The surface covered by this nanobody joined a short helical stretch, neighbouring loops and a few strand residues, mixing hydrophobic side chains with polar and acidic ones. It belonged to an alkyl hydroperoxide reductase subunit C/thiol specific antioxidant domain-containing protein from Gammaproteobacteria.

Target sequence: MIRLFVIATVLWLAAFSCHGQEKVEYKTYVEVGQTLPMTVFGDIQGLQIVLTDSSNNKLLVLFATWCHDSQRAMKAIMASHLATQTNIDIIGIGREESVESLKNFAAEYQLNFPLVADTDRSIYAQFANAGVPRLILIDGNNTIVKTIIAENEQPLAQVQWH

Starting nanobody (VHH) sequence: QVQLVESGGGLVQAGGSLRLSCVVSGSVSDVKAMGWYRQAPGKQRELVAAITIGGTTNYVDSVKGRFTISKDNAKKTVYLQMNSLKPEDTADYFCNLKPMYNNYPDVWGQGTQVTVSS

Backbone model:
Amino acid sequence: MIRLFVIATVLWLAAFSCHGQEKVEYKTYVEVGQTLPMTVFGDIQGLQIVLTDSSNNKLLVLFATWCHDSQRAMKAIMASHLATQTNIDIIGIGREESVESLKNFAAEYQLNFPLVADTDRSIYAQFANAGVPRLILIDGNNTIVKTIIAENEQPLAQVQWH
Amino acid sequence: QVQLVESGGGLVQAGGSLRLSCVVSGSVSDVKAMGWYRQAPGKQRELVAAITIGGTTNYVDSVKGRFTISKDNAKKTVYLQMNSLKPEDTADYFCNLKPMYNNYPDVWGQGTQVTVSS
């Protein structure tokens, strides 16, 4: 009786991780000082986003809707000064997400920035091998200034462009 | 298309209160935030307060604790409650709508004057 209860509890806990129980060493394929490998995106509304058209600082959020750490990061963004800040462009990239799942997520989290459906993972794969959420900080010259693996309780703690 | 009409400005004695209203007309979609800016004579326009559709607010430090931004979605109206007014709050106050996409221009109201006498 106690053995069956413990086994069931362990299985349930393992199912809630953003990465399950995989032990993949995280790699980041972009470096500080590098220009972005991709600057043009089609968003879930059918509009084109061209990062090089803006001199604002940018925050690129690589995420998955089912991932608790990604959900926490999105809640933190929307509760922070970033939600109302006019001189920072925020874009969310939904790794392996559909347009419909991202529309539902944006409505649920009341997101106020564009989302891009990276359905085939081809955008995410230019930045990293595994792990969400990832935060990529980009300056007004479209140069990467910081990359963050934001899997903790304070996902915005290192979000500063200088 | 989208128009913002402010009201509620006027002359008030220091320590007094005013409530500004901004009525939104037209079709509104894909909004990052709405807010209030102010411009005193000879100064640049500055953010006072902003609010998102989810109700997250932001204030310039000089008005924190004295000003409150709020909204009424049914009336398509954004408010600025201004308490403990000071002479340095004297300015033309503008309602603003910030689009979600940075290649679209902000929408501005025509402004409402607030004058705080000492």
């Amino acid at each position: 009786m106690i053995r069956l209860f413990v086994i069931a509890t362990v299985l349930w806990l393992a199912a809630f991780s953003c990465h399950g129980q995989e032990k993949v060493e995280y790699k980041t394929y972009v470096e500080v000082g590098q220009t972005l490998p991709m600057t043009v995106f089609g968003d879930i509304q059918g509009l084109q986003i061209v990062l090089t058209d803006s001199s604002n600082n940018k925050l690129l959020v690589l995420f998955a809707t089912w991932c608790h750490d990604s959900q926490r990061a999105m809640k933190a963004i929307m509760a922070s000064h970033l939600a109302t800040q006019t001189n920072i462009d925020i874009i969310g990239i939904g790794r392996e997400e559909s347009v419909e799942s991202l529309k539902n997520f944006a409505a649920e989290y009341q997101l106020n920035f564009p989302l891009v459906a990276d359905t085939d993972r081809s955008i995410y794969a230019q930045f990293a091998n595994a792990g969400v959420p990832r935060l990529i900080l980009i300056d007004g010259n479209n140069t990467i200034v910081k990359t963050i693996i934001a899997e903790n309780e304070q996902p915005l703690a290192q979000v500063q462009w200088h | 298309q989208v128009q913002l009409v402010e009201s509620g400005g006027g002359l008030v004695q220091a320590g007094g209160s005013l409530r500004l209203s901004c009525v939104v007309s037209g079709s509104v979609s894909d909004v990052k935030a709405m807010g209030w800016y102010r411009q005193a004579p000879g100064k640049q326009r500055e953010l006072v307060a902003a609010i998102t559709i989810g109700g997250t607010t932001n204030y310039v430090d000089s008005v924190k604790g004295r000003f409150t931004i709020s909204k009424d979605n049914a009336k398509k109206t954004v408010y600025l409650q201004m308490n403990s007014l000071k002479p340095e709050d004297t300015a033309d106050y503008f309602c603003n709508l910030k689009p979600m996409y940075n290649n679209y221009p902000d929408v501005w109201g025509q402004g409402t004057q607030v004058t705080v006498s000492s």

Nothing was measured in a lab: every structure and every effect on affinity came from a computer prediction. Residues were numbered sequentially along each chain, not by an antibody scheme. Each variant carried one change to the binder and was compared with the reference, the best design up to that point.

The first change, p.Tyr101Phe, altered a CDR3 tyrosine that hydrogen-bonded to target Asp43 and lay against Asp43, Leu47 and Pro114. Predicted affinity fell sharply, and the variant could not be placed reliably on the target. Phenylalanine lacks only the hydroxyl, so the bond from that group to Asp43 was probably an important anchor.

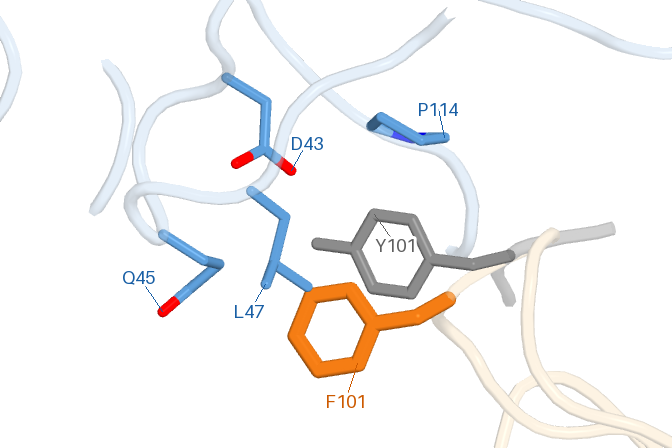
The p.Tyr101Phe variant is laid onto the reference pose, with the old side chain gray, the new one orange, and target Asp43, Gln45, Leu47 and Pro114 blue. These views use one predicted model apiece and draw its polar contacts as dashes; the text follows the consensus of the predictions, so the two can differ.

Next door in CDR3, p.Met100Pro replaced a methionine resting on target Asn112, Phe113 and Pro114. This variant came out far behind in the prediction. Proline kept only Phe113, and binder Tyr101 left target Asp43 and Leu47 for Asp89 and Ile91. The rigid proline ring probably reshaped the loop and displaced its neighbour.

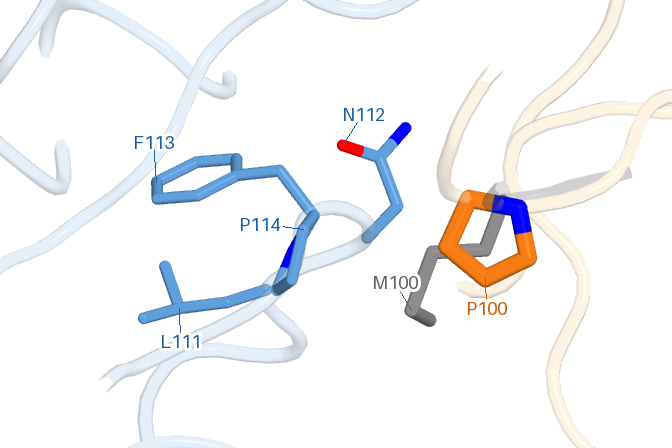
The p.Met100Pro change is shown beside target Leu111, Asn112, Phe113 and Pro114.

In CDR2, p.Ile53Ser shortened a side chain that only grazed target Gln110. Predicted affinity was essentially unchanged, and isoleucine was retained. Serine brushed Gln110 just as lightly, suggesting that neither side chain contributed much.

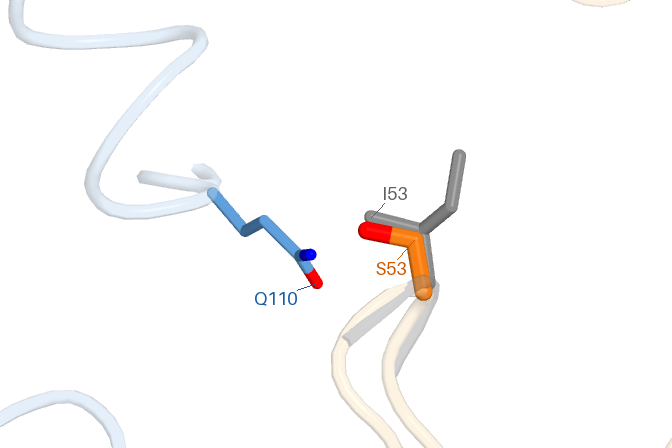
The p.Ile53Ser change is shown near target Gln110.

With p.Met100Phe, an aromatic ring replaced the methionine lying across target Asn112, Phe113 and Pro114. The change was expected to reduce affinity greatly, and no trustworthy binding geometry emerged. Hydrophobicity alone seemed insufficient, perhaps because a broad ring could not follow the surface as a flexible chain did.

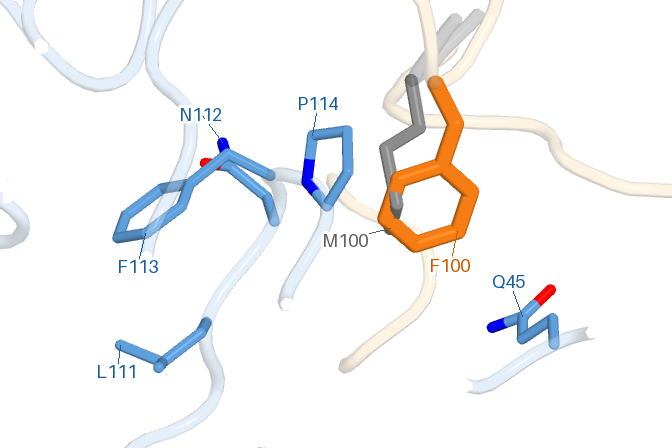
The p.Met100Phe change appears with target Gln45 and Leu111 through Pro114.

Binder Thr56 in CDR2 hydrogen-bonded to the backbone of target Met78 and leaned on Ala79. After p.Thr56Ile, predicted affinity was much lower. Isoleucine only skimmed Met78 and Thr84, although binder Asn58 gained a hydrogen bond to target Thr84. Losing the hydroxyl that held the target backbone was the likely cost.

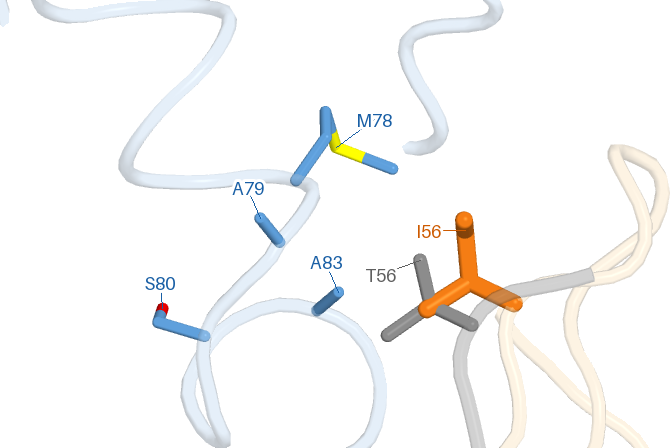
The p.Thr56Ile change is shown with target Met78, Ala79, Ser80 and Ala83.

The change p.Lys32His fell in CDR1, where the lysine used its backbone to hydrogen-bond to target Asn112. Predicted affinity fell steeply, leaving the binder's placement uncertain. Histidine has the same backbone groups, so that bond alone did not explain the result.

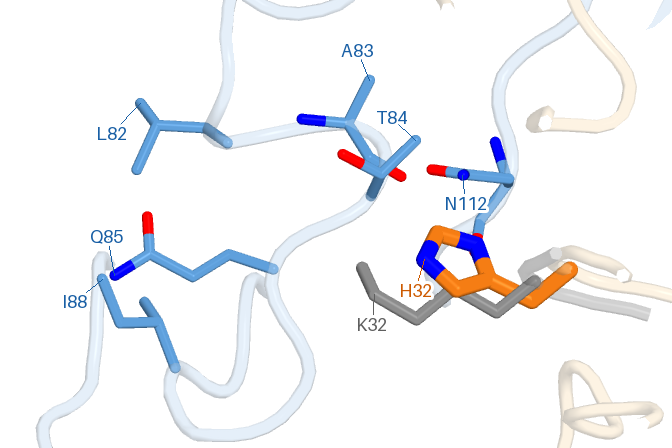
The p.Lys32His variant is overlaid on the reference pose near target Leu82 through Gln85, Ile88 and Asn112.

In CDR3, p.Lys98Asn shortened a lysine that lay against target Thr86. The variant finished far behind in the prediction and had no dependable bound arrangement. Asparagine may have lacked the reach and hydrocarbon length to preserve the contact, though the lost charge could also have mattered.

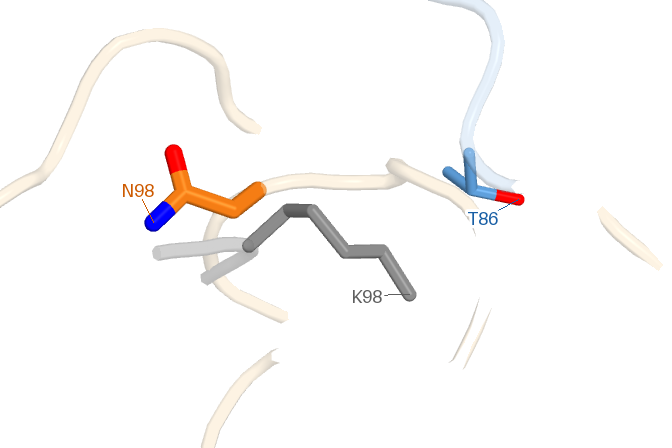
The p.Lys98Asn variant is overlaid on the reference pose beside target Thr86.

Another variant, p.Tyr101Lys, exchanged the tyrosine touching target Asp43, Leu47 and Pro114 for a flexible, positively charged chain. Predicted affinity was far lower, and the complex could not be modelled with confidence. Lysine could in principle pair with Asp43, but it presumably could not replace a flat ring that both covered hydrophobic residues and positioned a hydroxyl.

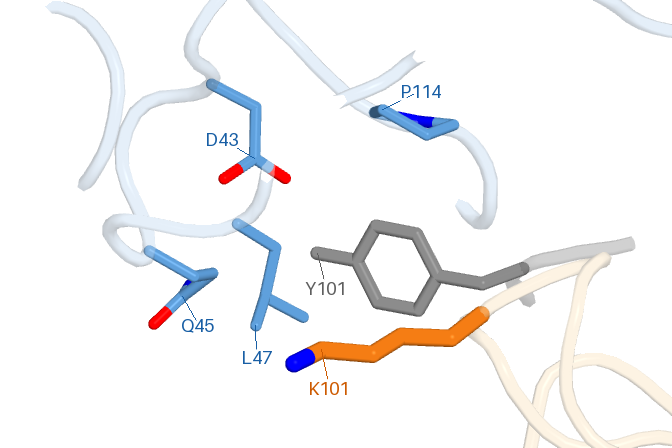
The p.Tyr101Lys variant is laid onto the reference pose among target Asp43, Gln45, Leu47 and Pro114.

The change p.Thr56Val put a methyl in place of the hydroxyl on the threonine that bonded to target Met78 and touched Ala79. Predicted affinity fell. Valine made only glancing contacts with Met78, Ala79, Ser80, Ala83 and Thr84. Because valine and threonine are nearly the same shape, this comparison pointed to the hydrogen bond more cleanly than isoleucine had.

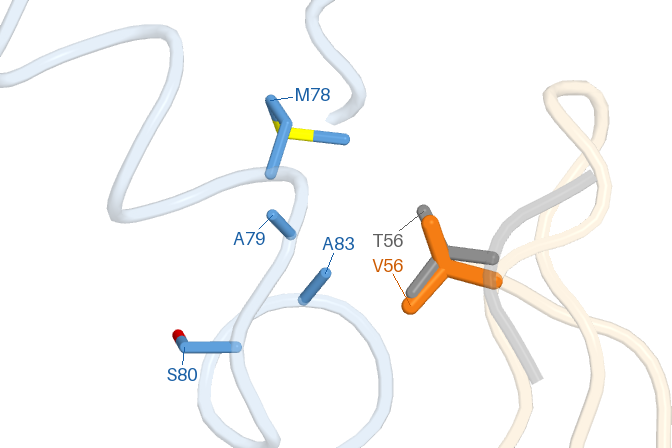
The p.Thr56Val change appears beside target Met78, Ala79, Ser80 and Ala83.

Back in CDR1, p.Lys32Thr put a short, branched residue where the binder's backbone bonded to target Asn112. This was expected to reduce affinity substantially, and the variant's position on the target was unresolved. Together with histidine, it hinted that lysine's length or charge mattered, although no contact established why.

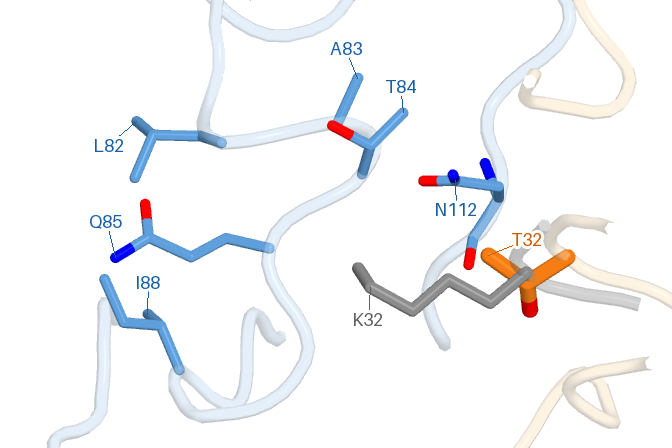
The p.Lys32Thr variant is overlaid on the reference pose near target Leu82 through Gln85, Ile88 and Asn112.

With p.Met100Asp, a short acidic side chain took over methionine's place against target Asn112, Phe113 and Pro114. Predicted affinity fell a long way, and no reliable complex was obtained. A carboxylate is costly to strip of water, which probably made it unsuitable for this largely nonpolar patch.

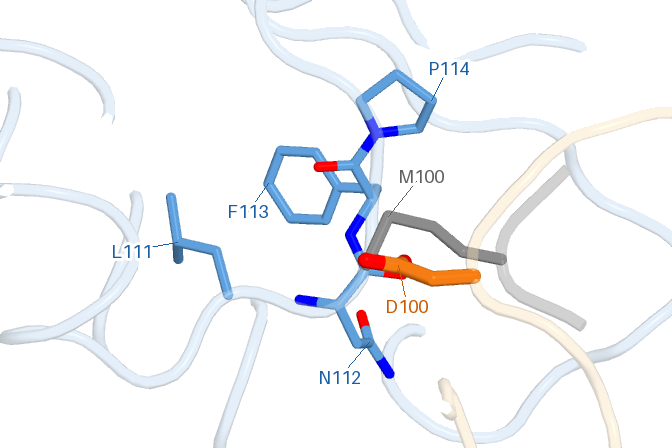
The p.Met100Asp variant is laid onto the reference pose beside target Leu111 through Pro114.

The same methionine, spanning target Asn112 to Pro114, became a small neutral residue in p.Met100Thr. The prediction put this variant far behind, with no convincing placement. Threonine was probably too short to cover the patch, and the proline, phenylalanine and aspartate results likewise fitted a need for a long, pliable, nonpolar chain.

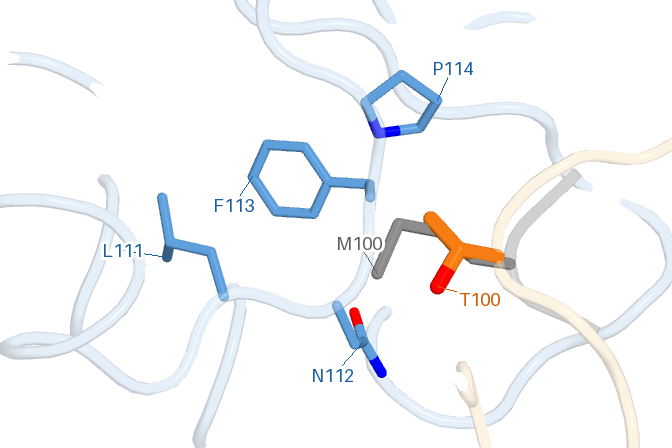
The p.Met100Thr change is shown with target Leu111, Asn112, Phe113 and Pro114.

Further along CDR3, p.Asn102Arg replaced an asparagine that hydrogen-bonded to target Asp89. Predicted affinity rose, and the variant became the reference. Arginine formed a salt bridge with Asp89 and also reached target Ser54. The gain plausibly came from meeting an acidic residue with an opposite charge, on a chain long enough to touch a nearby loop.

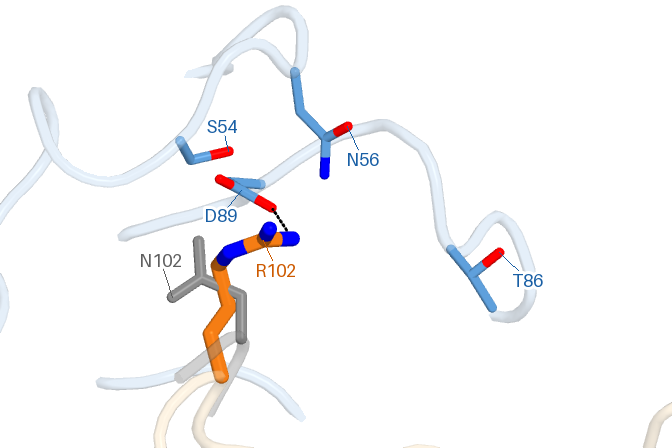
The p.Asn102Arg change appears with target Ser54, Asn56, Thr86 and Asp89.

In this reference, binder Lys32 hydrogen-bonded to the backbone of target Gln85 while keeping its own backbone bond to Asn112. With p.Lys32Ser, predicted affinity was much lower. Serine kept the backbone bond and added hydrogen bonds to Asn112, but lost Gln85. Lysine's reach toward Gln85 may have been worth more than the added bonds, which would also fit the histidine and threonine results.

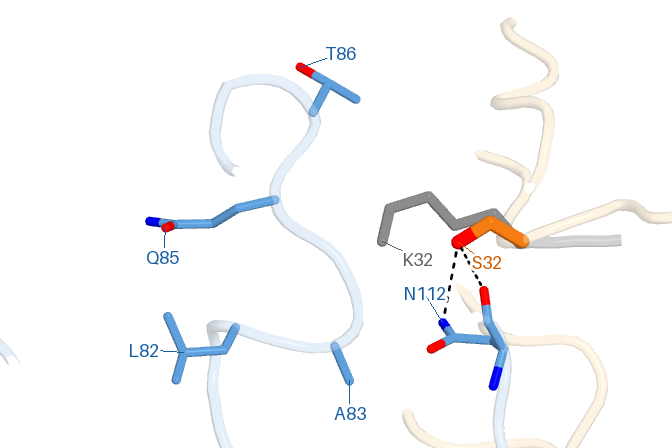
The p.Lys32Ser change is shown among target Leu82, Ala83, Gln85, Thr86 and Asn112.

The change p.Tyr104Phe removed the hydroxyl from a CDR3 tyrosine resting on target Leu47. The variant came out about level in the prediction, so tyrosine stayed. Phenylalanine kept the Leu47 contact. Unlike at binder position 101, the hydroxyl here had no hydrogen-bond partner on the target, and the ring appeared to be enough.

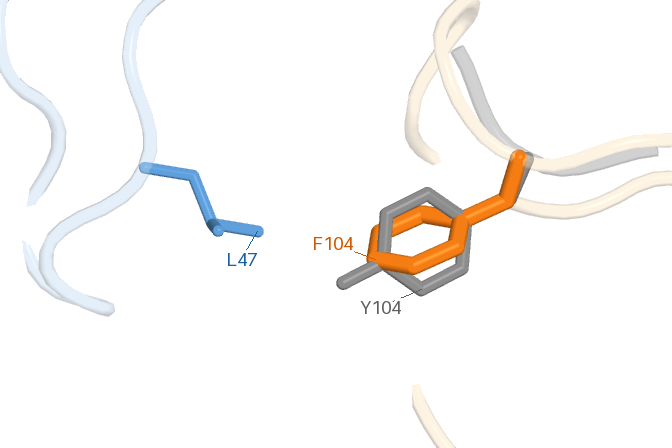
The p.Tyr104Phe change is shown beside target Leu47.

In CDR2, p.Gly54Asn added a side chain where glycine had only brushed target Gln110. The change was expected to enhance affinity and joined Arg102 in the reference. Asparagine hydrogen-bonded to the backbone of target Met78 and settled against Met78 and Gln110, while binder Ala50 lost its contact with target Thr84. The amide seemed to fill unused space and give CDR2 another hold on the helical stretch.

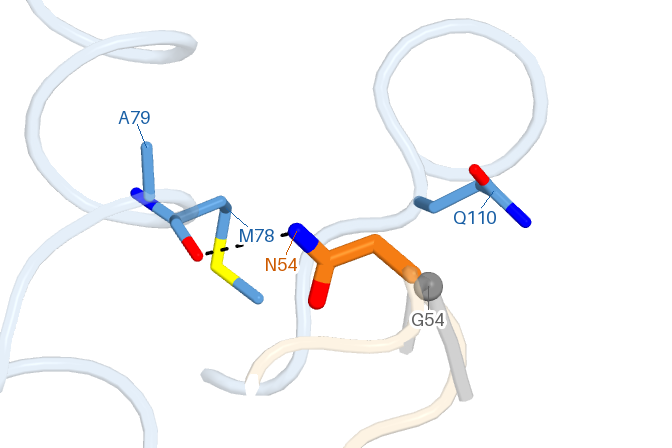
The p.Gly54Asn change appears with target Met78, Ala79 and Gln110.

With p.Tyr101Glu, an acid replaced the tyrosine that bonded to target Asp43 and covered Leu47 and Pro114. Predicted affinity fell heavily, and no bound position could be trusted. Like phenylalanine and lysine, glutamate could not supply both ring and hydroxyl, and its charge probably repelled Asp43 as well.

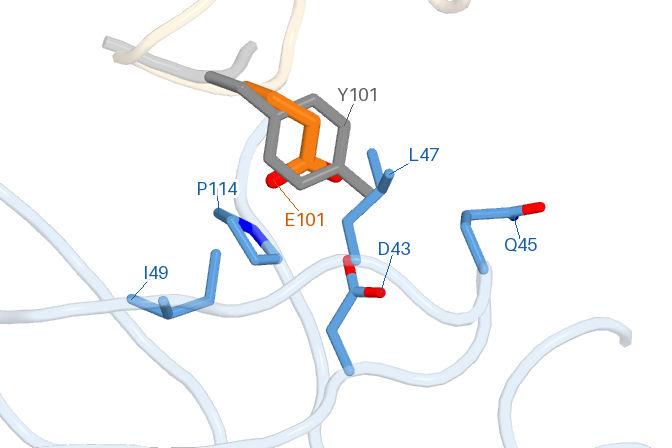
The p.Tyr101Glu variant is overlaid on the reference pose among target Asp43, Gln45, Leu47, Ile49 and Pro114.

Binder Thr52 in CDR2, which sat against target Ala83, was enlarged by p.Thr52Ile. The variant came out far behind in the prediction. Isoleucine touched both Ala83 and Thr84, and binder Thr56 shifted from the former to the latter. Binder Lys32 lost its bond to target Gln85, and binder Asn54 no longer nestled against target Met78. The extra bulk probably nudged the binder out of its fit.

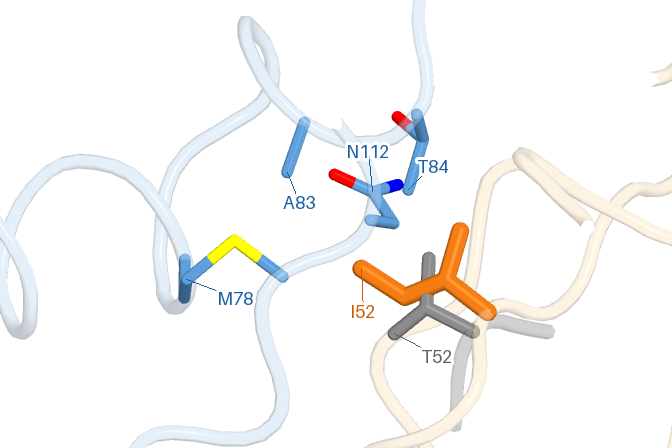
The p.Thr52Ile change is shown with target Met78, Ala83, Thr84 and Asn112.

The best design overall carried p.Gly54Asn and p.Asn102Arg. Its predicted affinity was higher than that of the starting nanobody, and its interface was modelled with confidence.

Final nanobody sequence: QVQLVESGGGLVQAGGSLRLSCVVSGSVSDVKAMGWYRQAPGKQRELVAAITINGTTNYVDSVKGRFTISKDNAKKTVYLQMNSLKPEDTADYFCNLKPMYRNYPDVWGQGTQVTVSS

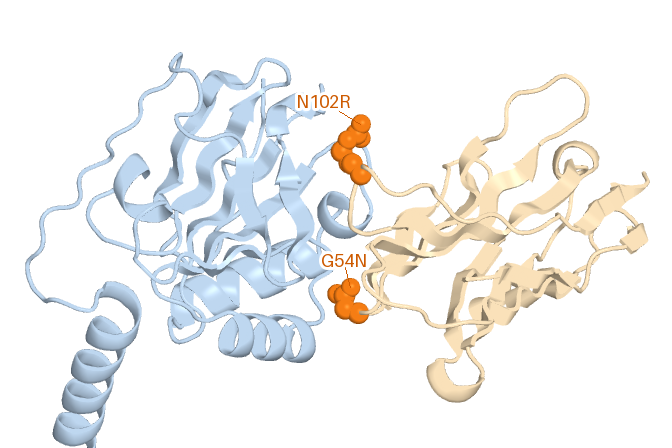
The whole final complex is shown with the target pale blue, the binder pale orange, and the side chains from p.Gly54Asn and p.Asn102Arg as orange spheres.

Against this target, the predictions favored a CDR3 with flexible, nonpolar Met100 across target Asn112, Phe113 and Pro114, and with Tyr101 offering a ring to target Leu47 and Pro114 and a hydroxyl to Asp43. Long basic residues flanked them, Lys98 against target Thr86 and Arg102 paired with target Asp89. Around the helical stretch, the preference was for binder Lys32 reaching the backbone of target Gln85, Asn54 and Thr56 hydrogen-bonding to the backbone of target Met78, and a compact Thr52 against target Ala83. Binder positions 53 and 104 each tolerated the one substitution tried.

The predictions disfavored removing the hydroxyl at binder position 56 or 101, shortening the lysine at 32 or 98, adding bulk at 52, and placing a rigid, short or acidic residue at 100. Both predicted gains came from giving a residue the reach and polar chemistry to engage nearby target groups while the main anchors stayed in place.